# An antibody Fv against a winged helix-turn-helix protein

A phenylalanine followed by a glycine, in a loop between two strands, is the most distinctive feature of this site. The target is a winged helix-turn-helix domain-containing protein from Bacillota, and the sequence shown may be just one domain of it.

Target sequence: MEGKEVNLTVTEYKLLEILAKNKGKVITKDRLLDKVWDSNGNFVDENTLSVNIRRLRKKIEKDSKKPEYIITVFGIGYTFGE

Starting antibody Fv: VH: QVQLQESGPGLVKPSETLSLTCTVSGGSILSKNYDWGWIRQPPGKGLEWIGSIFHDGSTYYNPSLKSRVTISVDTSKNQFSLKMNSMTAADTAVYYCARGDYIYDESGLWVSPNLFVYWGQGTLVTVSS VL: QSALTQPPSVSGAPGQRVAISCTGSSANIGLRHSVHWYQQLPRTAPKLLIYGNSNRPSGVPDRFSGSQSGTSASLVITGLQPEDEADYFCQSLRIREQSVVFGTGTKVTVL

Co-folded model of the target and the binder:
């Protein structure tokens, strides 16, 4: 398991875990929102997702502007790669 | 059924800006499951992707063209547009707009965009003085 | 320059089998990089022929088939018909660059 960080928030850890378990697959923003945030809460904000992705990249990527692990796939979602 | 139609000038002078519009009928440009692309084809040559705009407003461009291309959407008219600056003779081509569909696997988790299922008829743009 | 490489032309007699290769790299053909194929009849827009490496949309005859192995893809036409004379383009994604790439194109001639 890679990307072990002492300072990950619970949300950042859930994001990393879901993406890393589905390596090579693209998960849509809507599916990520559903899986990471409590569905009986009112967490439907794509901006919240993008903020947490940015924070996660800053913590685990060598260069957050050229991510190796958390890869944006156009305007649809994210994938975990190398 | 969805139909796409390009409109704009057929002749552009060198160094000027090309503006093309794609009108979408039989479907909404706001649908979450589609992206909207511009592709061009110089006469007798291959296809070149110019760029695409997604339902969230994000845009993605061919790296070789990125510095002079802008794709935008007008939701009130159900249209998306291409603006390409600094036209040269090398930009003479048929310009197509197309709807990109998403492919999902059986689990619904795997998705791939930019499958161009519906294309406009194309419009020839000639760059000449 | 980043185009997928295809042979410029292939030919066959009616009833014969032709194959069109689409050669890329690990950056654009592989595990997460599906290949699509388009048919372009003279003076018409491209039409989707094969998607997701091997799937045929409704209305595409079963004599068209696609496959992918390693960093290459292939379109096969069996039972070649005169109406199959057209240009064929493969397409994939360069996910890290967030860009779409087309093949150089192949003209199929029916003898």
């Amino acid at each position: 398991m890679e990307g072990k960080e002492v300072n990950l928030t619970v949300t950042e850890y859930k994001l990393l875990e879901i993406l890393a378990k589905n390596k090579g697959k693209v998960i849509t923003k809507d599916r990520l929102l559903d899986k990471v945030w409590d569905s009986n809460g009112n967490f439907v904000d794509e901006n919240t997702l993008s903020v947490n992705i940015r924070r996660l990249r800053k913590k685990i990527e060598k260069d957050s502007k050229k991510p190796e692990y958390i890869i944006t796939v156009f305007g649809i979602g994210y994938t975990f790669g190398e | 059924q969805v139909q796409l139609q390009e409109s704009g000038p057929g002749l552009v002078k060198p160094s000027e800006t090309l503006s093309l519009t794609c009108t979408v009928s039989g479907g909404s440009i706001l649908s979450k499951n589609y992206d909207w692309g511009w592709i061009r084809q110089p006469p007798g040559k291959g296809l070149e992707w110019i760029g695409s705009i997604f339902h969230d407003g994000s845009t993605y461009y061919n790296p070789s063209l990125k510095s002079r291309v802008t794709i935008s959407v007008d939701t009130s008219k159900n249209q998306f547009s291409l603006k390409m600056n600094s036209m040269t003779a090398a930009d003479t081509a048929v310009y197509y707009c197309a709807r990109g569909d998403y492919i999902y696997d059986e689990s619904g988790l795997w998705v791939s965009p930019n499958l161009f299922v519906y294309w406009g008829q194309g419009t020839l743009v000639t760059v000449s003085s | 320059q980043s185009a997928l490489t295809q042979p410029p032309s292939v030919s066959g007699a009616p009833g014969q089998r032709v194959a069109i290769s689409c050669t890329g790299s690990s950056a654009n053909i592989g595990l997460r990089h599906s290949v699509h194929w388009y048919q372009q009849l003279p003076r018409t827009a491209p039409k989707l022929l094969i998607y997701g490496n091997s799937n045929r949309p409704s209305g595409v005859p079963d004599r068209f088939s696609g496959s992918q192995s390693g960093t290459s893809a292939s379109l096969v036409i069996t039972g070649l018909q005169p109406e199959d004379e057209a240009d064929y383009f493969c397409q994939s994604l360069r996910i890290r660059e967030q860009s779409v790439v087309f093949g150089t194109g192949t003209k199929v001639t029916v003898l």

Every structure and outcome here reflects a computer model's reading of the interface, and none was measured in a laboratory. Binder residues carry H: for the heavy chain or L: for the light chain and are numbered sequentially along each, while target residues have no prefix. Each trial alters the template, meaning the best design so far, and is compared with it. The first template is the starting design, which the model cannot place reliably on the target.

## CDR-H3 and the helix around Arg31

Problem: Do H:Tyr102→Leu and H:Tyr104→Phe enhance predicted binding to the target?

Solution: Yes, they enhance predicted binding, and this variant becomes the template. A definite binding mode appears, with H:Leu102 against Ile76 and H:Phe104 against Thr28 and Arg31. Both CDR-H3 substitutions remove a hydroxyl, which plausibly suits the nonpolar Ile76 and the carbon stem of Arg31. Their separate contributions are unknown.

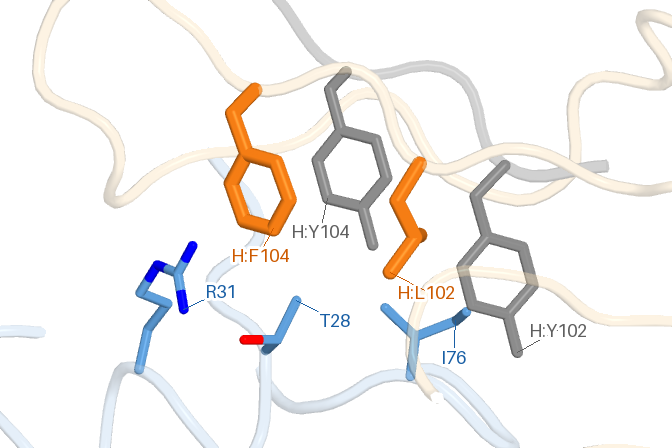
H:Tyr102→Leu and H:Tyr104→Phe beside Thr28, Arg31 and Ile76, with old side chains gray, new ones orange and target residues blue. Only one of the repeated predictions is pictured each time, with dashes for its possible hydrogen bonds; the text counts only contacts that most of the models share.

Problem: How does the variant with H:Leu109→Arg, L:Leu31→Val and L:Ile95→Leu stack up against the template on predicted binding?

Solution: Far behind it, so the template stays. In the template, H:Leu109 rests on Arg31, L:Leu31 grazes Lys23 and Gly24, and L:Ile95 lies against Ile71. The variant has no dependable placement. Repulsion between H:Arg109 and Arg31 is a reasonable suspect, though the trial does not isolate it.

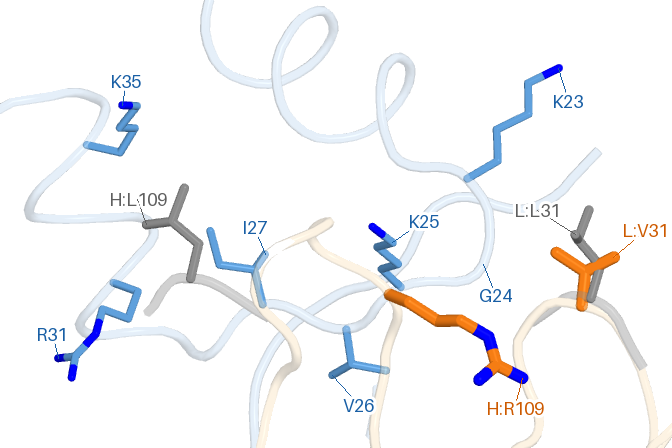
H:Leu109→Arg and L:Leu31→Val near Lys23, Gly24, Arg31 and Lys35, with the variant laid onto the template's pose.

## The Phe74 loop and its surroundings

Problem: Do L:Leu31→Tyr and L:Gln98→Leu confer improved recognition of the target in the model?

Solution: No, predicted recognition worsens sharply, and neither is kept. L:Gln98 in CDR-L3 sits against Phe74, while L:Leu31 in CDR-L1 only skims the target. After the change, the model cannot settle on a complex. Leucine may look a natural partner for a phenyl ring, but it lacks glutamine's ability to hydrogen-bond to a loop backbone. The bulkier tyrosine could also contribute.

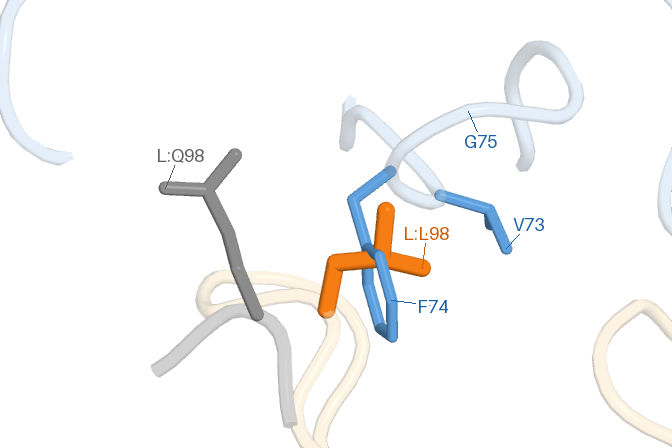
L:Gln98→Leu beside Val73, Phe74 and Gly75, with the variant superimposed on the template's pose.

Problem: Does the variant with H:Asp105→Glu, L:Leu93→Phe and L:Ile95→Ser retain less predicted affinity than the template?

Solution: Yes, it is predicted to retain less, and it is set aside. In the template, H:Asp105 brushes Lys25, L:Leu93 meets Phe74 and L:Ile95 covers Ile71. The variant's position is too uncertain to assign contacts. Serine offers little nonpolar surface to Ile71, and a new ring might crowd Phe74.

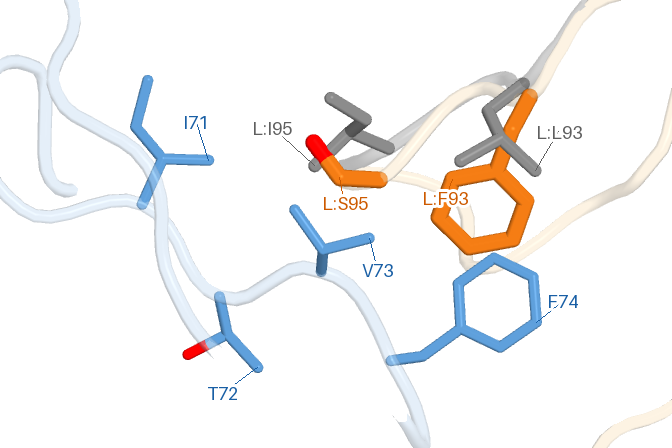
L:Ile95→Ser and L:Leu93→Phe near Ile71, Val73 and Phe74, with the variant laid onto the template's pose.

Problem: Do H:Phe54→Asp and H:Val111→Phe weaken or strengthen the binder's predicted grip?

Solution: They weaken the predicted grip greatly, and the template is unchanged. H:Phe54 in CDR-H2 spans Phe74, Gly75 and Ile76. H:Val111 in CDR-H3 nestles against Val26 and Thr28 and forms a backbone-to-backbone hydrogen bond with Val26. No reliable binding mode survives. A charge on the nonpolar patch could be responsible, as could a large ring pushing the paired backbones apart.

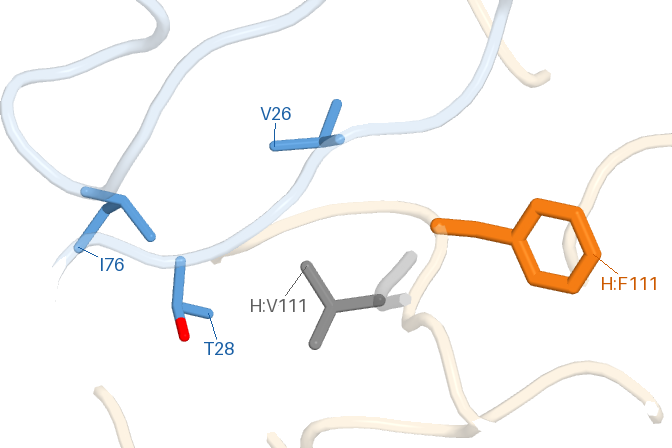
H:Val111→Phe beside Val26, Thr28 and Ile76.

Problem: Do H:Asp56→Pro and L:Gln98→Ile enhance modelled binding?

Solution: No, they greatly reduce modelled binding and are dropped. H:Asp56 has a salt bridge with Lys29, although it also lies near the like-charged Glu46, and L:Gln98 contacts Phe74. The variant cannot be placed with confidence. Proline removes the charge and constrains CDR-H2, while isoleucine again replaces the glutamine's amide with hydrocarbon. The repetition suggests that the amide matters, without proving it.

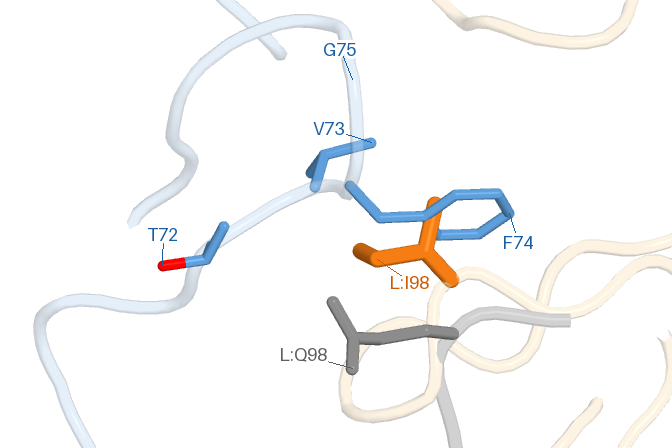
L:Gln98→Ile near Thr72, Val73, Phe74 and Gly75, with the variant overlaid on the template's pose.

## CDR-L3 and the strand from Ile71 to Val73

Problem: How does the variant with H:Asn33→Tyr, L:Leu31→Asn and L:Ile95→Leu compare with the template on predicted binding?

Solution: It comes out ahead and becomes the template. H:Asn33 in CDR-H1 has no steady contact, whereas the longer tyrosine just reaches Asp30 and Arg31. L:Asn31 trades faint contact with Lys23 and Gly24 for faint contact with Glu82. L:Leu95 keeps Ile71 and adds Val73. Elsewhere, H:Tyr60 gains a hydrogen bond to the Phe74 backbone, and H:Leu109 meets Ile27.

Broader coverage may explain the gain. L:Ile95→Leu also appears in the second trial, so that loss probably owes more to its companions.

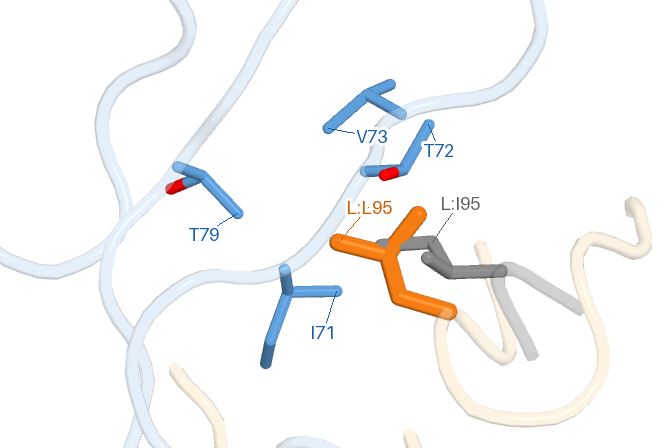
L:Ile95→Leu beside Ile71, Thr72, Val73 and Thr79.

Problem: Do H:Phe104→Tyr, H:Pro113→Met and L:Leu95→Trp improve predicted recognition?

Solution: No, predicted recognition is far worse, and the template stands. H:Phe104 contacts Thr28 and Arg31, H:Pro113 contacts Val26 and Val73, and L:Leu95 contacts Ile71 and Val73. With the substitutions, the model finds no convincing arrangement. All three are larger and may overfill the interface, and losing proline could also loosen CDR-H3.

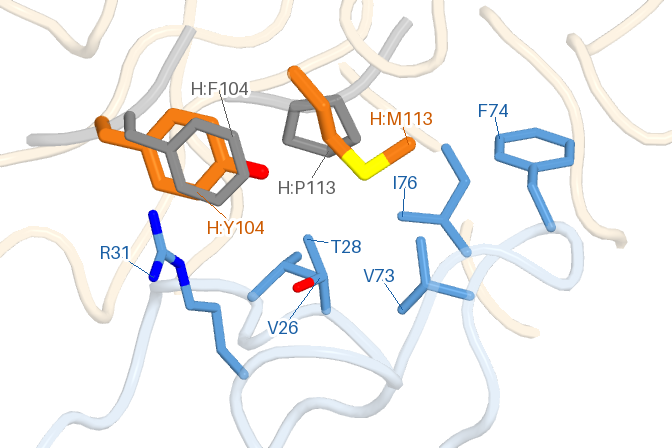
H:Pro113→Met and H:Phe104→Tyr near Val26, Thr28, Arg31 and Val73.

Problem: Does the variant with L:Arg94→Asp and L:Val100→Ile retain less predicted affinity than the template?

Solution: No, it is predicted to hold more, and both substitutions are carried forward. L:Val100 only grazes Phe74, while isoleucine, one carbon larger, sits firmly against it. Neither L:Arg94 nor L:Asp94 has a steady target contact, so any effect of the charge reversal is presumably indirect.

The gain comes despite losing the H:Asp56 salt bridge with Lys29, the H:Tyr60 hydrogen bond to Phe74 and the H:Pro113 contact with Val73. Those interactions therefore seem dispensable.

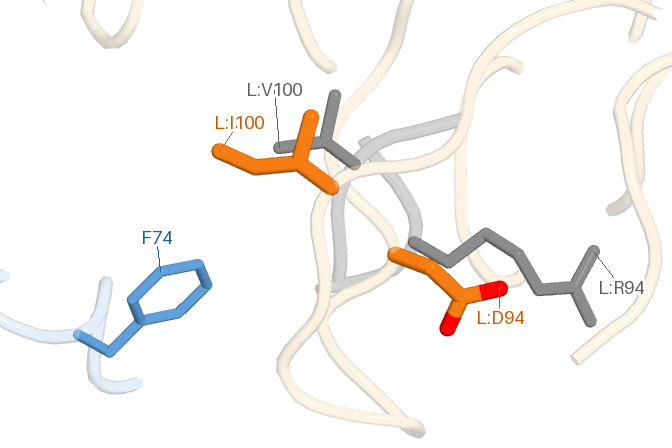
L:Val100→Ile and L:Arg94→Asp, shown with Phe74.

Problem: Do H:Tyr60→Trp, H:Gly108→Val and L:Ile100→Arg weaken or strengthen the modelled grip?

Solution: They weaken the modelled grip severely, and none is kept. In the template, H:Tyr60 lies against Phe74 and Gly75, L:Ile100 also meets Phe74, and the H:Gly108 backbone hydrogen-bonds to Arg31. The variant has no trustworthy placement. Added bulk and charge around Phe74 may spoil the fit, and a branched valine could strain CDR-H3.

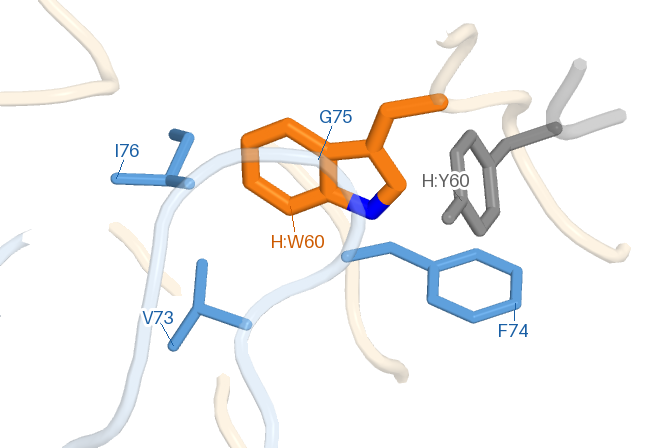
H:Tyr60→Trp beside Val73, Phe74, Gly75 and Ile76.

## CDR-L1 and the rim of the site

Problem: Do H:Ile29→Val, L:His33→Asn and L:Ser34→Phe enhance predicted binding?

Solution: Yes, predicted binding improves, and this variant is the new template. L:Ser34 has no steady contact, but phenylalanine reaches the nonpolar Val26. L:Asn33 gives up histidine's light touch on Thr79, and neither H:Ile29 nor H:Val29 engages the target.

The unchanged L:Arg32 now lies against Gly24 and hydrogen-bonds to Thr79 and the Phe80 backbone. The smaller asparagine may make room for it, though no substitution can be credited alone.

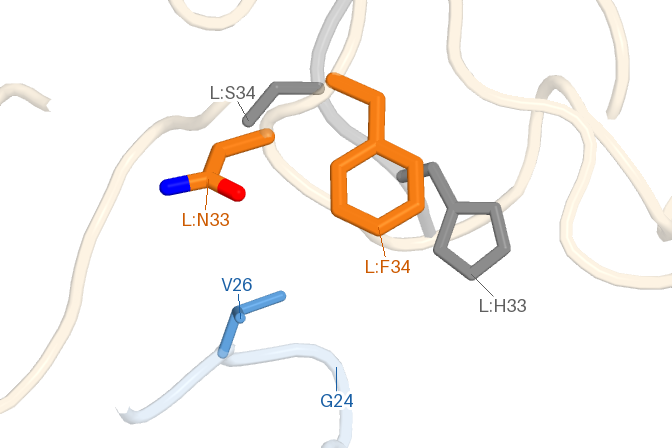
L:His33→Asn and L:Ser34→Phe near Gly24 and Val26, with the earlier binder laid onto the new pose.

Problem: How does the variant with H:Gly57→Arg, H:Glu106→Lys and L:Leu93→Glu stack up on predicted binding?

Solution: Behind the template, which stays. Neither heavy-chain position has a steady target contact before or after. L:Leu93 sits against Phe74, but glutamate hardly reaches it, consistent with a carboxylate being a poor partner for the ring. Framework residue H:Trp49 also loses Phe74, and L:Arg32 loses Gly24 and its hydrogen bond to Thr79. New contacts from H:Pro113 to Val26 and Val73, and from L:Leu95 to Val73, apparently do not compensate.

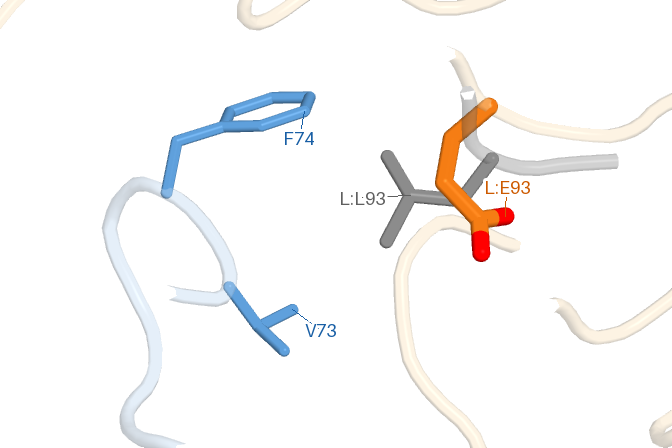
L:Leu93→Glu beside Val73 and Phe74.

Problem: Do H:Gly108→Glu and L:Leu95→Ile confer improved recognition in the model?

Solution: No, predicted recognition worsens, and both are discarded. H:Glu108 preserves the backbone hydrogen bond to Arg31, so that bond does not require glycine. L:Ile95 contacts Ile71 just as leucine does. These contacts do not explain the decline, although elsewhere L:Arg32 loses its hydrogen bond to the Phe80 backbone.

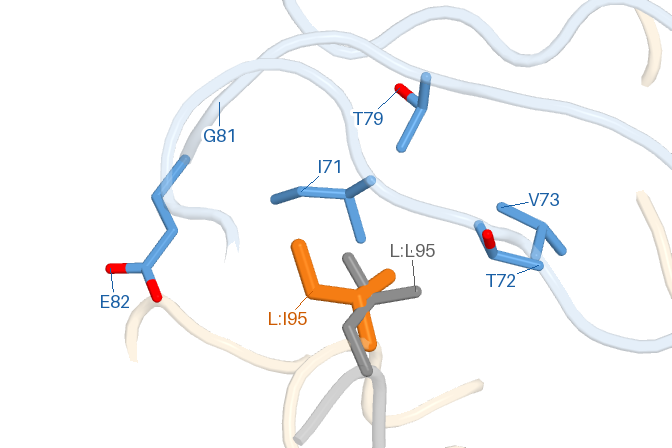
L:Leu95→Ile near Ile71, Val73, Thr79 and Glu82.

Problem: Does the variant with H:Asp35→Ser and L:Asn53→Ser retain less predicted affinity than the template?

Solution: Yes, its predicted affinity is lower, so the template remains. These positions, in CDR-H1 and CDR-L2, have no steady target contact in either design. Even so, L:Arg32 loses its hydrogen bonds to Thr79 and Phe80. The original residues may support the binding loops indirectly, but the contacts do not show how.

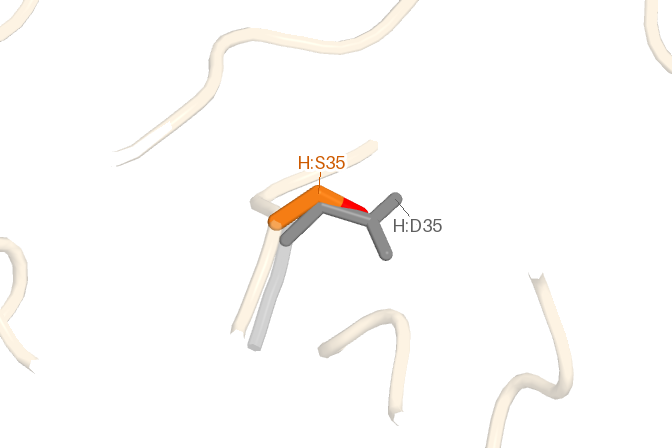
H:Asp35→Ser, with no target residue close enough to be drawn.

Problem: Do H:Tyr60→Val, L:Asn33→Leu and L:Leu95→Arg weaken or strengthen the predicted grip?

Solution: They weaken the predicted grip greatly and are not kept. H:Val60 still meets Phe74 but lacks tyrosine's reach to Gly75. L:Arg95 maintains contact with Ile71 while bringing a charge to that nonpolar surface. L:Leu33 skims Gly24 and Thr79, which asparagine leaves free, and may displace L:Arg32, whose hydrogen bonds to Thr79 and Phe80 disappear. H:Tyr33 also stops resting on Asp30, while H:Pro113 gains Val26.

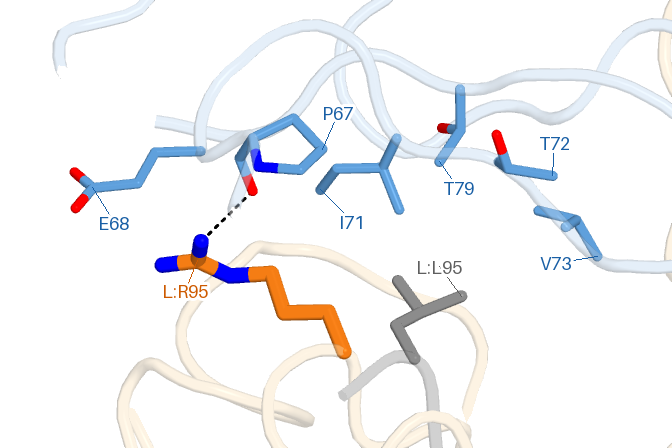
L:Leu95→Arg near Glu68, Ile71, Val73 and Thr79.

## The whole interface

The best design is the template from the eleventh trial. It is predicted to bind far better than the start, and its interface is modelled with confidence. Its heavy chain carries H:Ile29→Val, H:Asn33→Tyr, H:Tyr102→Leu and H:Tyr104→Phe. Its light chain carries L:Leu31→Asn, L:His33→Asn, L:Ser34→Phe, L:Arg94→Asp, L:Ile95→Leu and L:Val100→Ile.

Final design: VH: QVQLQESGPGLVKPSETLSLTCTVSGGSVLSKYYDWGWIRQPPGKGLEWIGSIFHDGSTYYNPSLKSRVTISVDTSKNQFSLKMNSMTAADTAVYYCARGDLIFDESGLWVSPNLFVYWGQGTLVTVSS VL: QSALTQPPSVSGAPGQRVAISCTGSSANIGNRNFVHWYQQLPRTAPKLLIYGNSNRPSGVPDRFSGSQSGTSASLVITGLQPEDEADYFCQSLDLREQSIVFGTGTKVTVL

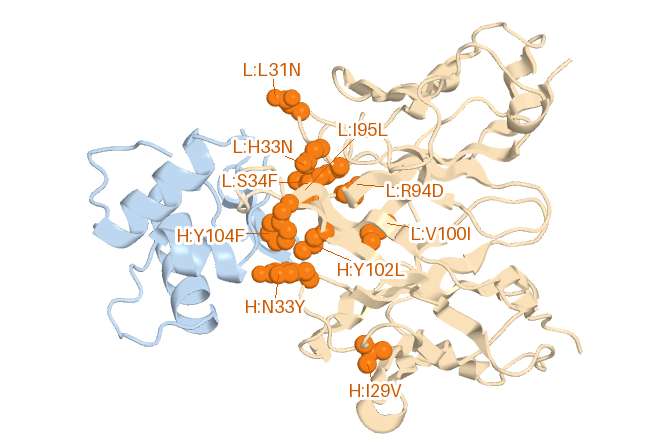
The whole final complex, with the target pale blue, the binder pale orange and side chains that differ from the start as orange spheres.

The predictions favor a close-fitting, uncharged pocket around Phe74, built from aromatic H:Trp49, H:Phe54 and H:Tyr60 and aliphatic L:Leu93 and L:Ile100. L:Gln98 adds an amide that hydrogen-bonds to the backbone of Thr72 and Phe74. Nearby, H:Leu102 and L:Leu95 suit Ile76 and Ile71.

Around Val26, they favor a compact H:Val111 with its backbone hydrogen bond, plus the rings of L:Phe34 and H:Trp110, the latter spanning Ile18, Asn22 and Lys25 through Ile27. Nonpolar H:Phe104 and H:Leu109 lie along Arg31. Polar contacts complete the rim: H:Lys32 forms a salt bridge with Asp30, H:Tyr33 hydrogen-bonds to Asp30 and Arg31, and L:Arg32 bonds to Thr79 and Phe80.

Because substitutions always come in groups, the warnings are inferences. The predictions disfavor charges against Phe74 or Ile71, a positive side chain facing Arg31, much larger residues at already filled positions, hydrocarbon in place of L:Gln98, and changes that loosen the hydrogen bonds of L:Arg32.